Target, a bacterial ABM domain-containing protein: MAATTDAGVKDSEPGMLHHTFDQDPDDPHAFVWSEVYANDAAFLAHLANPIVGDYLAKHAELGDGFSVEVYGTIGAECRSAMAATGLPLKIFETRCGYSRF

Starting design, a 93-residue minibinder: MSAYERRLAYRRRFLRAAALEAADAGLTVDLEKVIIVFAPIKPKSPNLRAMLRFAIEVMRAELERVGPSLPEIRAAYREQIEALERELARREQ

Backbone model:
């Protein structure tokens, strides 16, 4: 990916709150993208960003077994956008719990 | 530790980071609505260095997106970039 994201353009995805590339502790050659969105609409905004198509193409070129796990409840629009990617998708809906900031 | 338990531990870390970003943006975070995504990838063996370079490019773009008003978050992204660069250098030797 070229460095196409403008410096200081925070408004492009203000609801994307975390985006890191983490190494799998059990396999030194495996990694995971870790992402946090404020809500379903923020996730949809990311899936609609044209740069995501570039990410998907790069992963198809370089890797194997790219897949997506979602924790939370996503709506029909996000499910349709994920289906359009063709990536395996698993959704883990929250049944109970809490978090302390 | 199961895959679920590992991802739950990551969830706790991510929620703290998300609260910092939301506070800077003036957003109220509703825990019932937060979406956490993990997207695992294993590069083909000859492509490992290229994948690391790509990840570094993405993280540099994220650093630019965050802007100067969040020094703690910028420092965290900078640390991630440096860690990836060290890993890339280690694998080129």
């Amino acid at each position: 990916m070229a460095a196409t994201t403008d410096a200081g353009v925070k408004d492009s995805e203000p609801g994307m709150l975390h985006h890191t590339f983490d190494q799998d502790p059990d396999d030194p050659h495996a990694f995971v993208w870790s992402e946090v969105y404020a809500n379903d609409a923020a996730f949809l905004a990311h899936l609609a960003n044209p740069i995501v198509g570039d990410y998907l193409a790069k992963h198809a070129e370089l890797g194997d077994g790219f897949s997506v796990e979602v924790y939370g409840t996503i709506g029909a629009e996000c499910r349709s956008a994920m289906a359009a990617t063709g990536l395996p998708l698993k959704i883990f809906e929250t049944r109970c719990g809490y978090s302390r900031f | 530790m199961s895959a679920y338990e590992r991802r739950l531990a990551y969830r706790r870390r991510f929620l703290r980071a998300a609260a910092l970003e939301a506070a800077d943006a003036g957003l109220t975070v509703d825990l019932e609505k937060v979406i956490i995504v993990f997207a695992p990838i294993k590069p083909k063996s000859p492509n490992l260095r290229a994948m690391l370079r790509f990840a570094i490019e993405v993280m540099r773009a994220e650093l630019e997106r965050v802007g100067p008003s969040l020094p703690e978050i910028r420092a965290a992204y900078r640390e991630q970039i440096e860690a990836l660069e060290r890993e890339l250098a280690r694998r080129e030797q």

The site was a set of target strands flanked by helices. In the starting design, the binder's strand (Ile35 to Lys42) paired with target backbone on either side, along residues 31–37 and 64–71. The binder's first helix lay by the target's Leu17, His18 and Val36, and its second by the target's Phe21, Trp33, Tyr55 and Leu62. All structures and binding outcomes here were computed rather than measured.

## Round 1: position 43

Binder Pro43, in the loop after the strand, rested on the target's Phe31 and was changed to Val. Relative to the starting design, the substitution was predicted to favor complex formation, and the variant became the parent sequence. Val43 kept the Phe31 contact and added a backbone hydrogen bond with target His29. Proline has no backbone NH to donate, so replacing it probably let the strand pairing run further.

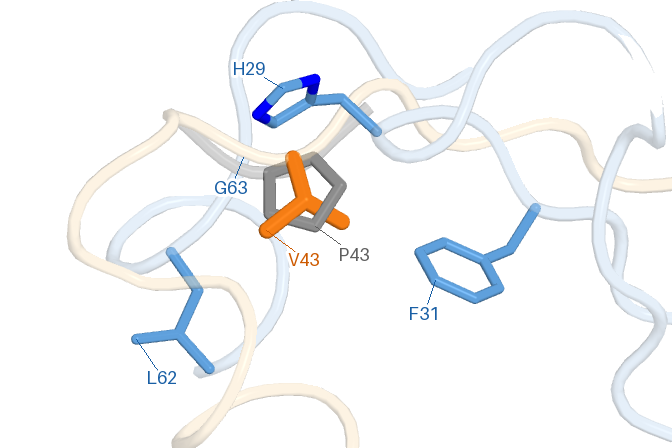
Pro43 to Val near target His29, Phe31, Leu62 and Gly63, with the old side chain gray, the new one orange and target residues blue. These views use one predicted model apiece and draw its polar contacts as dashes; some don't hold up in repeat predictions, and the text doesn't count them.

## Round 2: positions 8, 21 and 76

The substitutions were Leu8 to Gln and Glu21 to Arg in the binder's first helix, and Ala76 to Phe in its third. None of the old residues had a steady target contact. This binder was predicted to outbind the parent sequence, and all three changes were carried forward. Gln8 grazed the target's Tyr71, Arg21 lay against its Leu17, and Phe76 covered its His18 and Thr20. The added buried surface may have helped, though no substitution could be credited alone.

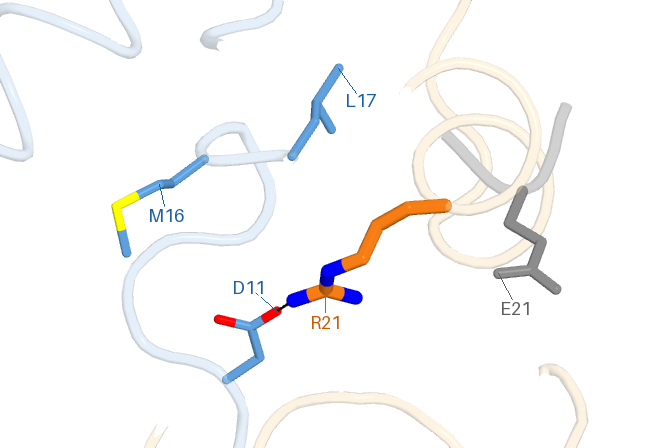
Glu21 to Arg near target Asp11, Met16 and Leu17, with the old binder laid onto the new pose.

## Round 3: position 47

Binder Asn47, in the second helix, touched the target's Leu62 and hydrogen-bonded to its backbone. When Asn47 to Thr was introduced, predicted binding was essentially unchanged, and the parent sequence stayed. Thr47 made the same contacts, suggesting that either small polar side chain could serve.

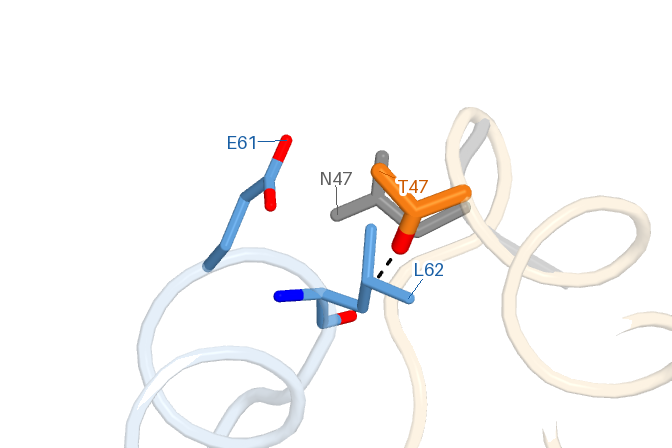
Asn47 to Thr near target Glu61 and Leu62.

## Round 4: position 62

Binder Glu62, further along the second helix, hydrogen-bonded to the target's His19 and was changed to Arg. The variant's predicted affinity sank below that of the parent sequence, and it was dropped. Arg62 only brushed His19 and its surroundings, and binder Arg65 lost its bond to the target's Met16 backbone. Glutamate's reach and ability to accept a hydrogen bond probably suited the histidine better.

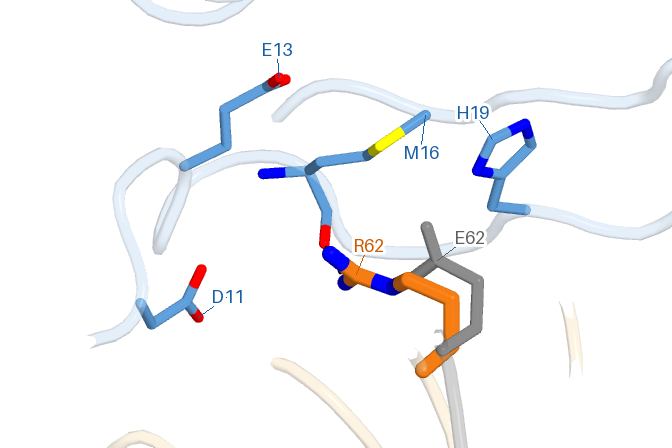
Glu62 to Arg near target Asp11, Glu13, Met16 and His19.

## Round 5: positions 36, 41 and 44

This round combined Ile36 to Asn, Ile41 to Met and Lys44 to Gly. On the binder's strand, Ile36 paired with the backbone of target Tyr71, and Ile41 filled a pocket lined by target Phe21, Phe31, His59, Gly63 and Phe66. Lys44, in the following loop, touched target Asp64. The variant was expected to attach about as firmly as the parent sequence, which was retained.

Asn36 kept the pairing and bonded to the backbone of target Glu35, while Gly44 made almost no contact. Met41 still reached the pocket's aromatic rings, so a flexible hydrophobic side chain seemed acceptable, although opposing effects could have cancelled.

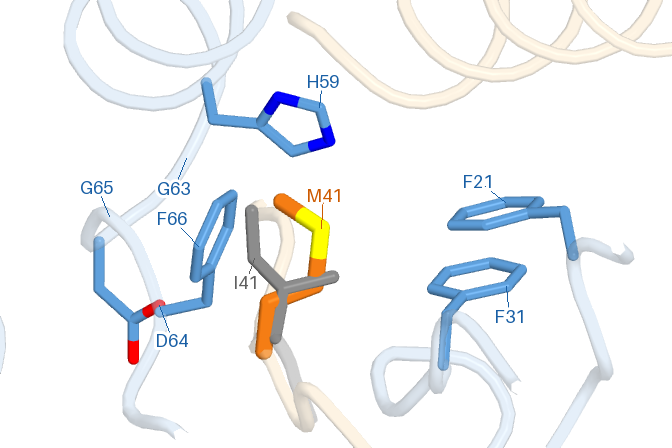
Ile41 to Met among target Phe21, Phe31, His59 and Phe66.

## Round 6: position 43

Binder Val43, which bonded to the backbone of target His29 and touched target Phe31, was changed to Ile. Relative to the parent sequence, this was predicted to disfavor complex formation, and it was not kept. Ile43 preserved those interactions, so its own contacts did not explain the result. Binder Met59 and Leu84 lost touch with target Phe21, perhaps because the extra bulk shifted the fit.

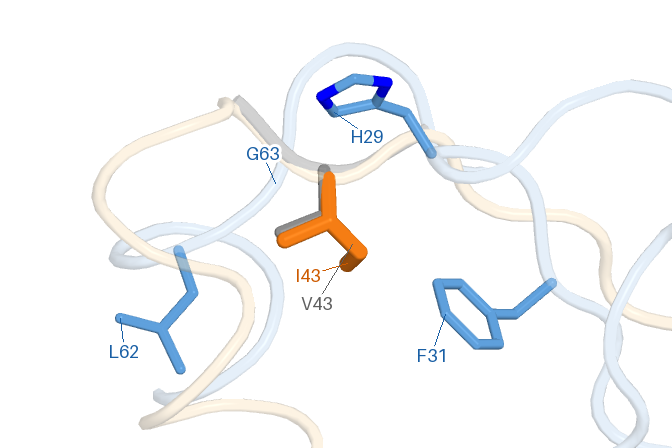
Val43 to Ile near target His29, Phe31, Leu62 and Gly63.

## Round 7: positions 22, 35 and 39

The substitutions were Ala22 to Val, Ile35 to Tyr and Ala39 to Lys. Ala22, in the binder's first helix, touched target Leu17. On the strand, Ile35 sat against target Asn39, Phe43, Gly72 and Ile74, and Ala39 against target Phe66. This binder was predicted to underperform the parent sequence and was set aside.

Val22 stayed on Leu17, Tyr35 spread across more of the target, and Lys39 formed a salt bridge with target Glu35. However, binder Val37 lost its packing on target Glu35 and Phe43. The larger side chains may have crowded the strand, though their effects were not separated.

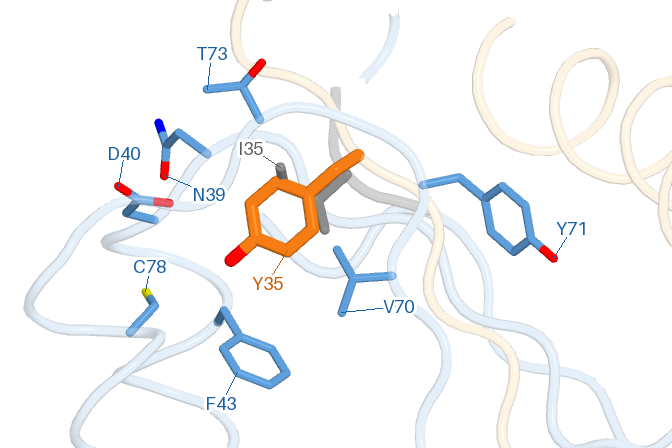
Ile35 to Tyr near target Asn39, Asp40, Phe43 and Val70.

## Round 8: position 43

Binder Val43, still in contact with target His29 and Phe31, was changed to Ala. Predicted binding remained essentially the same, and Val was retained. Ala43 gave up the Phe31 contact but kept the backbone bond to His29. This suggested that the gain over proline came mainly from the backbone, with a small side chain being enough.

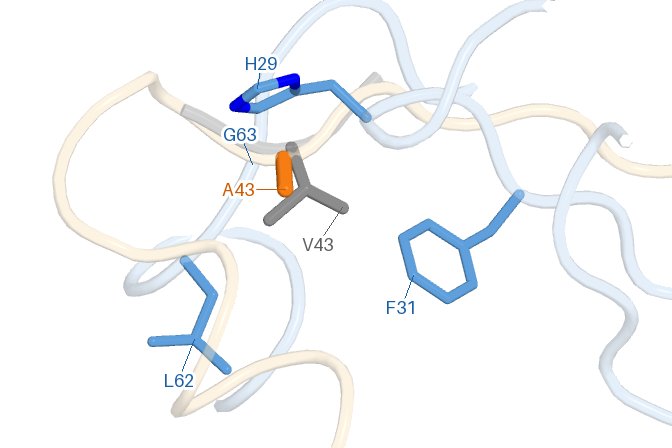
Val43 to Ala near target His29, Phe31, Leu62 and Gly63.

## Round 9: positions 47, 48 and 54

The binder's second helix received Asn47 to Asp, Leu48 to Gln and Phe54 to Ala. On the target, Asn47 had bonded to the Leu62 backbone, Leu48 had covered His29 and Phe31, and Phe54 had lain against Tyr55, Lys58 and His59. The variant's predicted affinity fell far below that of the parent sequence, and it was discarded.

Asp47 had no steady contact, and Gln48 and Ala54 only skimmed the target. Aspartate normally cannot donate a hydrogen bond to a backbone carbonyl, and the other changes removed hydrophobic bulk. Together they probably loosened the helix's hold.

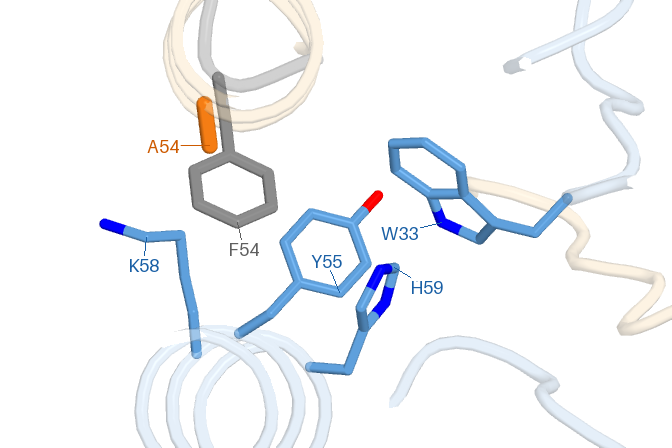
Phe54 to Ala near target Trp33, Tyr55, Lys58 and His59.

## Round 10: position 41

Binder Ile41, in the pocket between target Phe21, Phe31, His59 and Phe66, was changed to Phe. Carrying this substitution, the binder was expected to attach less firmly, so the parent sequence stood. Phe41 also reached target Val32 and Trp33, but neighboring binder Lys42 lost its backbone bond with target Gly65 and its contact with target His29. The rigid ring was probably too large to fit without disturbing the strand.

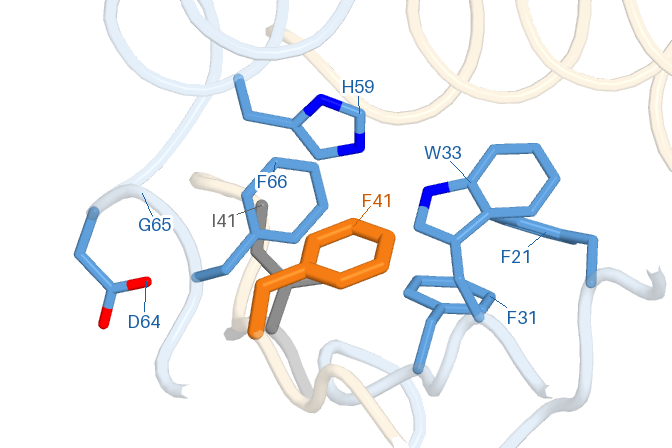
Ile41 to Phe among target Phe21, Phe31, Trp33, His59 and Phe66.

## Round 11: positions 22, 27 and 55

This round made Ala22 to Met, Leu27 to Lys and Ala55 to Ser. Binder Ala22 touched target Leu17, the loop residue Leu27 grazed the same area, and Ala55 in the second helix faced target Phe21 and Trp33. The set was predicted to disfavor complex formation and was not carried forward. Met22 added a contact with target Ala38, Lys27 had no steady partner, and Ser55 stayed against the rings. A hydroxyl in that nonpolar spot may have been costly, but it was not tested alone.

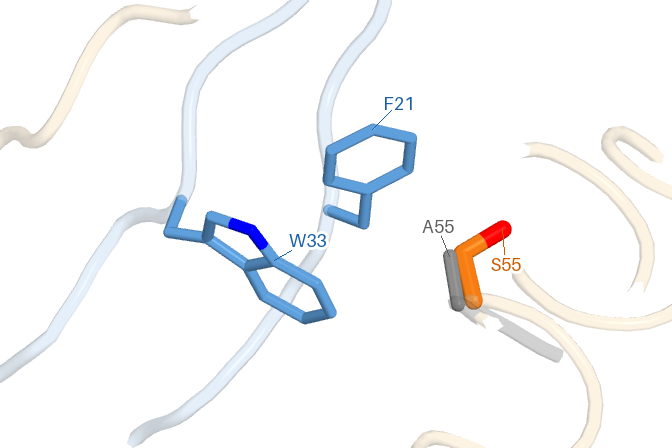
Ala55 to Ser beside target Phe21 and Trp33.

## Round 12: position 38

Phe38, on the binder's strand, lay across target Val32, Ser34 and Tyr71 and was changed to Tyr. The variant was predicted to match the parent sequence, which remained in place. Tyr38 kept the same packing and the backbone bond with target Glu69. The ring apparently did the work, and the hydroxyl found no partner.

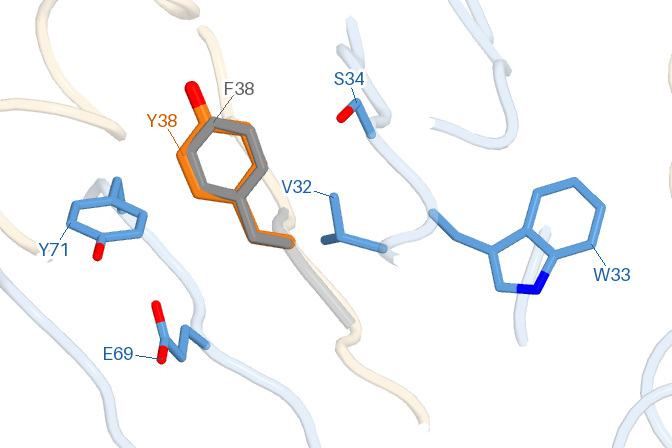
Phe38 to Tyr near target Val32, Ser34, Glu69 and Tyr71.

## Round 13: position 50

Binder Ala50, in the second helix, rested on target Leu62. When Ala50 to Gly was introduced, predicted binding weakened, and Ala was retained. Gly50 hardly reached Leu62. Losing the methyl group probably cost both packing and helix stability.

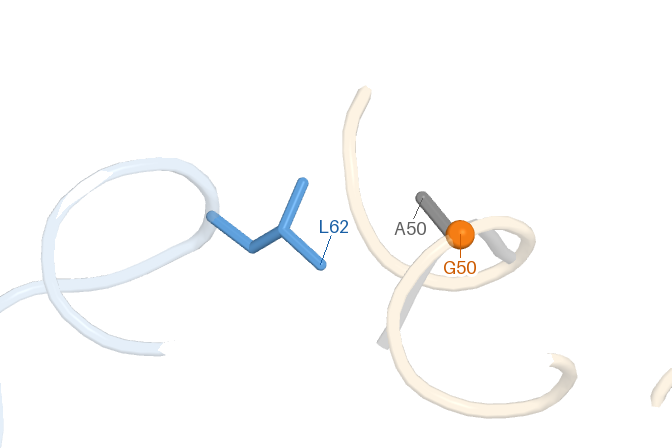
Ala50 to Gly beside target Leu62.

## Round 14: positions 41, 62 and 91

The substitutions were Ile41 to Asn, Glu62 to Asp and Arg91 to Lys. Binder Ile41 filled the aromatic pocket, Glu62 bonded to target His19, and Arg91 in the third helix bonded to the backbone of target Pro28. The variant's predicted affinity dropped below that of the parent sequence, and it was not adopted.

Asn41 gained a side-chain bond to the backbone of target Phe31 but no longer reached target Phe21. The shorter Asp62 lost the His19 bond, and Lys91 made no steady contact. Any of these losses could have contributed.

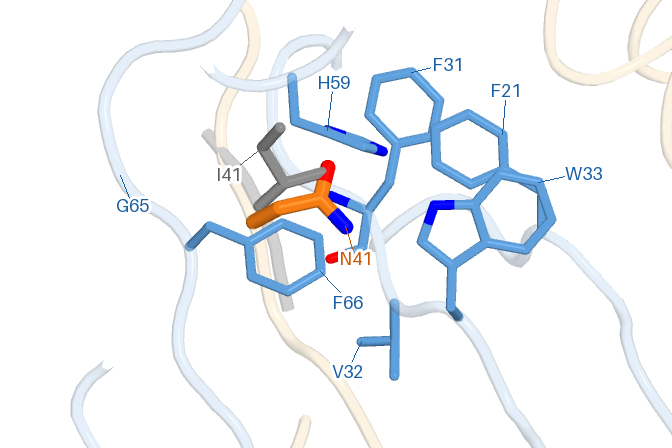
Ile41 to Asn among target Phe21, Phe31, His59 and Phe66.

## Round 15: position 14

Phe14, in the binder's first helix, lay against target His18, Ser34 and Val36 and was changed to Asn. With this substitution the binder was expected to attach more firmly, and it became the parent sequence. Asn14 hydrogen-bonded to His18. Nearby, binder Arg13 gained a salt bridge with target Asp22, and binder Arg11 reached target Phe101. A small amide probably suited this partly polar patch and let the helix settle differently.

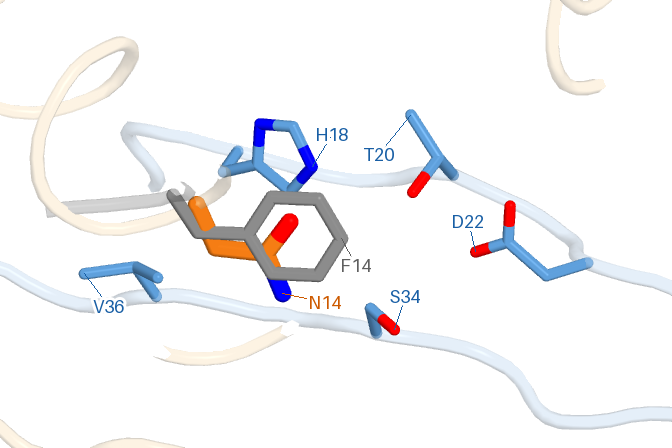
Phe14 to Asn near target His18, Thr20, Asp22, Ser34 and Val36.

## Round 16: position 41

Binder Ile41, still enclosed by target Phe21, Phe31, His59, Gly63 and Phe66, was changed to Thr. Relative to the parent sequence, this was predicted to disfavor complex formation, and Ile stayed. Thr41 bonded to the backbone of target Gly65 but lost Phe21, His59 and Gly63. The new polar bond apparently did not make up for an underfilled hydrophobic pocket.

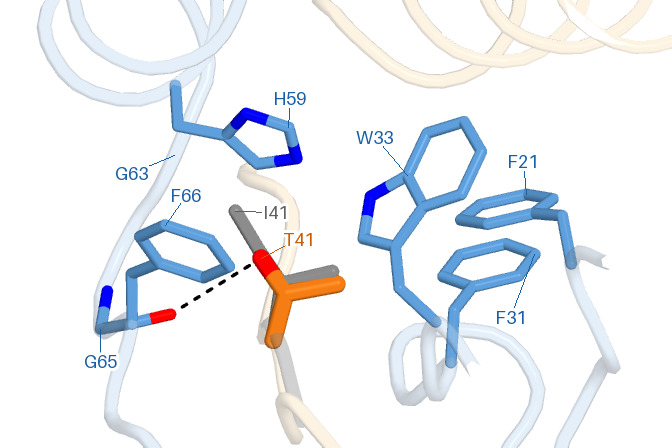
Ile41 to Thr among target Phe21, Phe31, His59, Gly65 and Phe66.

## Round 17: positions 4, 11 and 15

The binder's first helix received Tyr4 to Leu, Arg11 to Lys and Leu15 to Ser. Tyr4 had no steady contact, and Leu15 grazed target Val36. Arg11 lay against target Tyr98 and Phe101 and bonded to the Tyr98 backbone. This binder was predicted to underperform the parent sequence by a wide margin and was dropped.

Neither Leu4 nor Lys11 engaged the target, while Ser15 touched Phe101. Binder Tyr77 also lost its bond to target His18. Lysine lacks arginine's flat guanidinium group, which may have mattered, but the other changes could also have unsettled the binder's helix packing.

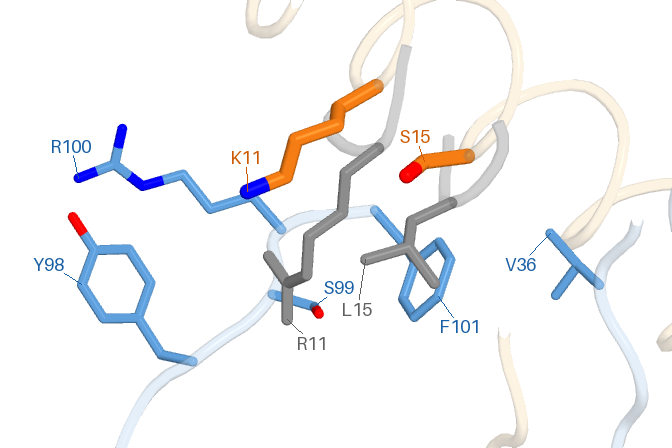
Arg11 to Lys and Leu15 to Ser near target Val36, Tyr98 and Phe101.

## Round 18: position 36

Ile36, on the binder's strand, touched target Tyr71 and paired with its backbone. When Ile36 to Val was introduced, predicted binding was essentially unchanged, and the parent sequence was kept. Val36 lost the side-chain contact but preserved the pairing. As with Asn in round 5, the backbone seemed to matter most here.

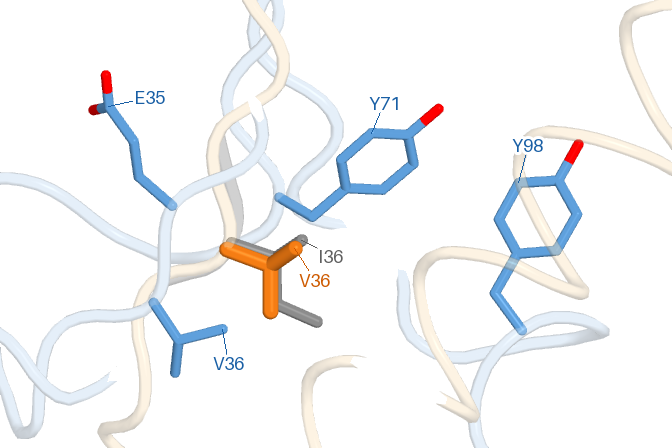
Ile36 to Val near target Glu35, Val36, Tyr71 and Tyr98.

## The final design

The best design came from round 15 and carried Leu8 to Gln, Phe14 to Asn, Glu21 to Arg, Pro43 to Val and Ala76 to Phe. It was predicted to bind far better than the starting design, with a confidently modelled interface.

Final sequence: MSAYERRQAYRRRNLRAAALRAADAGLTVDLEKVIIVFAPIKVKSPNLRAMLRFAIEVMRAELERVGPSLPEIRAFYREQIEALERELARREQ

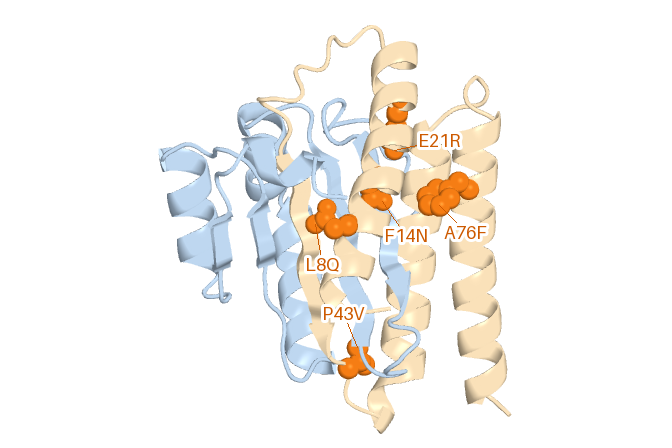
The final complex, with the target pale blue, the binder pale orange and side chains that differ from the start as orange spheres.

## What the predictions favored

The predictions favored a binder strand paired with the target on both edges and extended by a small, non-proline residue at position 43, either Val or Ala. Binder position 41 called for a medium-sized hydrophobic side chain in the target's Phe21, Phe31 and Phe66 pocket: Ile suited it, and Met was tolerated in combination. Position 38 accepted Phe or Tyr, and position 36 was permissive.

On the binder's second helix, the predictions favored Asn or Thr at 47, Ala at 50 and Glu at 62 facing target His19. On the first, they favored Asn14 against target His18. Grouped substitutions gave less certain support for binder Arg11, Arg21, Leu48, Phe54, Ala55 and Phe76.

The changes to avoid were Phe or small polar residues at binder position 41, Pro or Ile at 43, Gly at 50 and Arg at 62. Enlarging strand positions 35 and 39 also fared worse in combination. The largest predicted losses came when several substitutions together stripped target contacts from the first or second helix.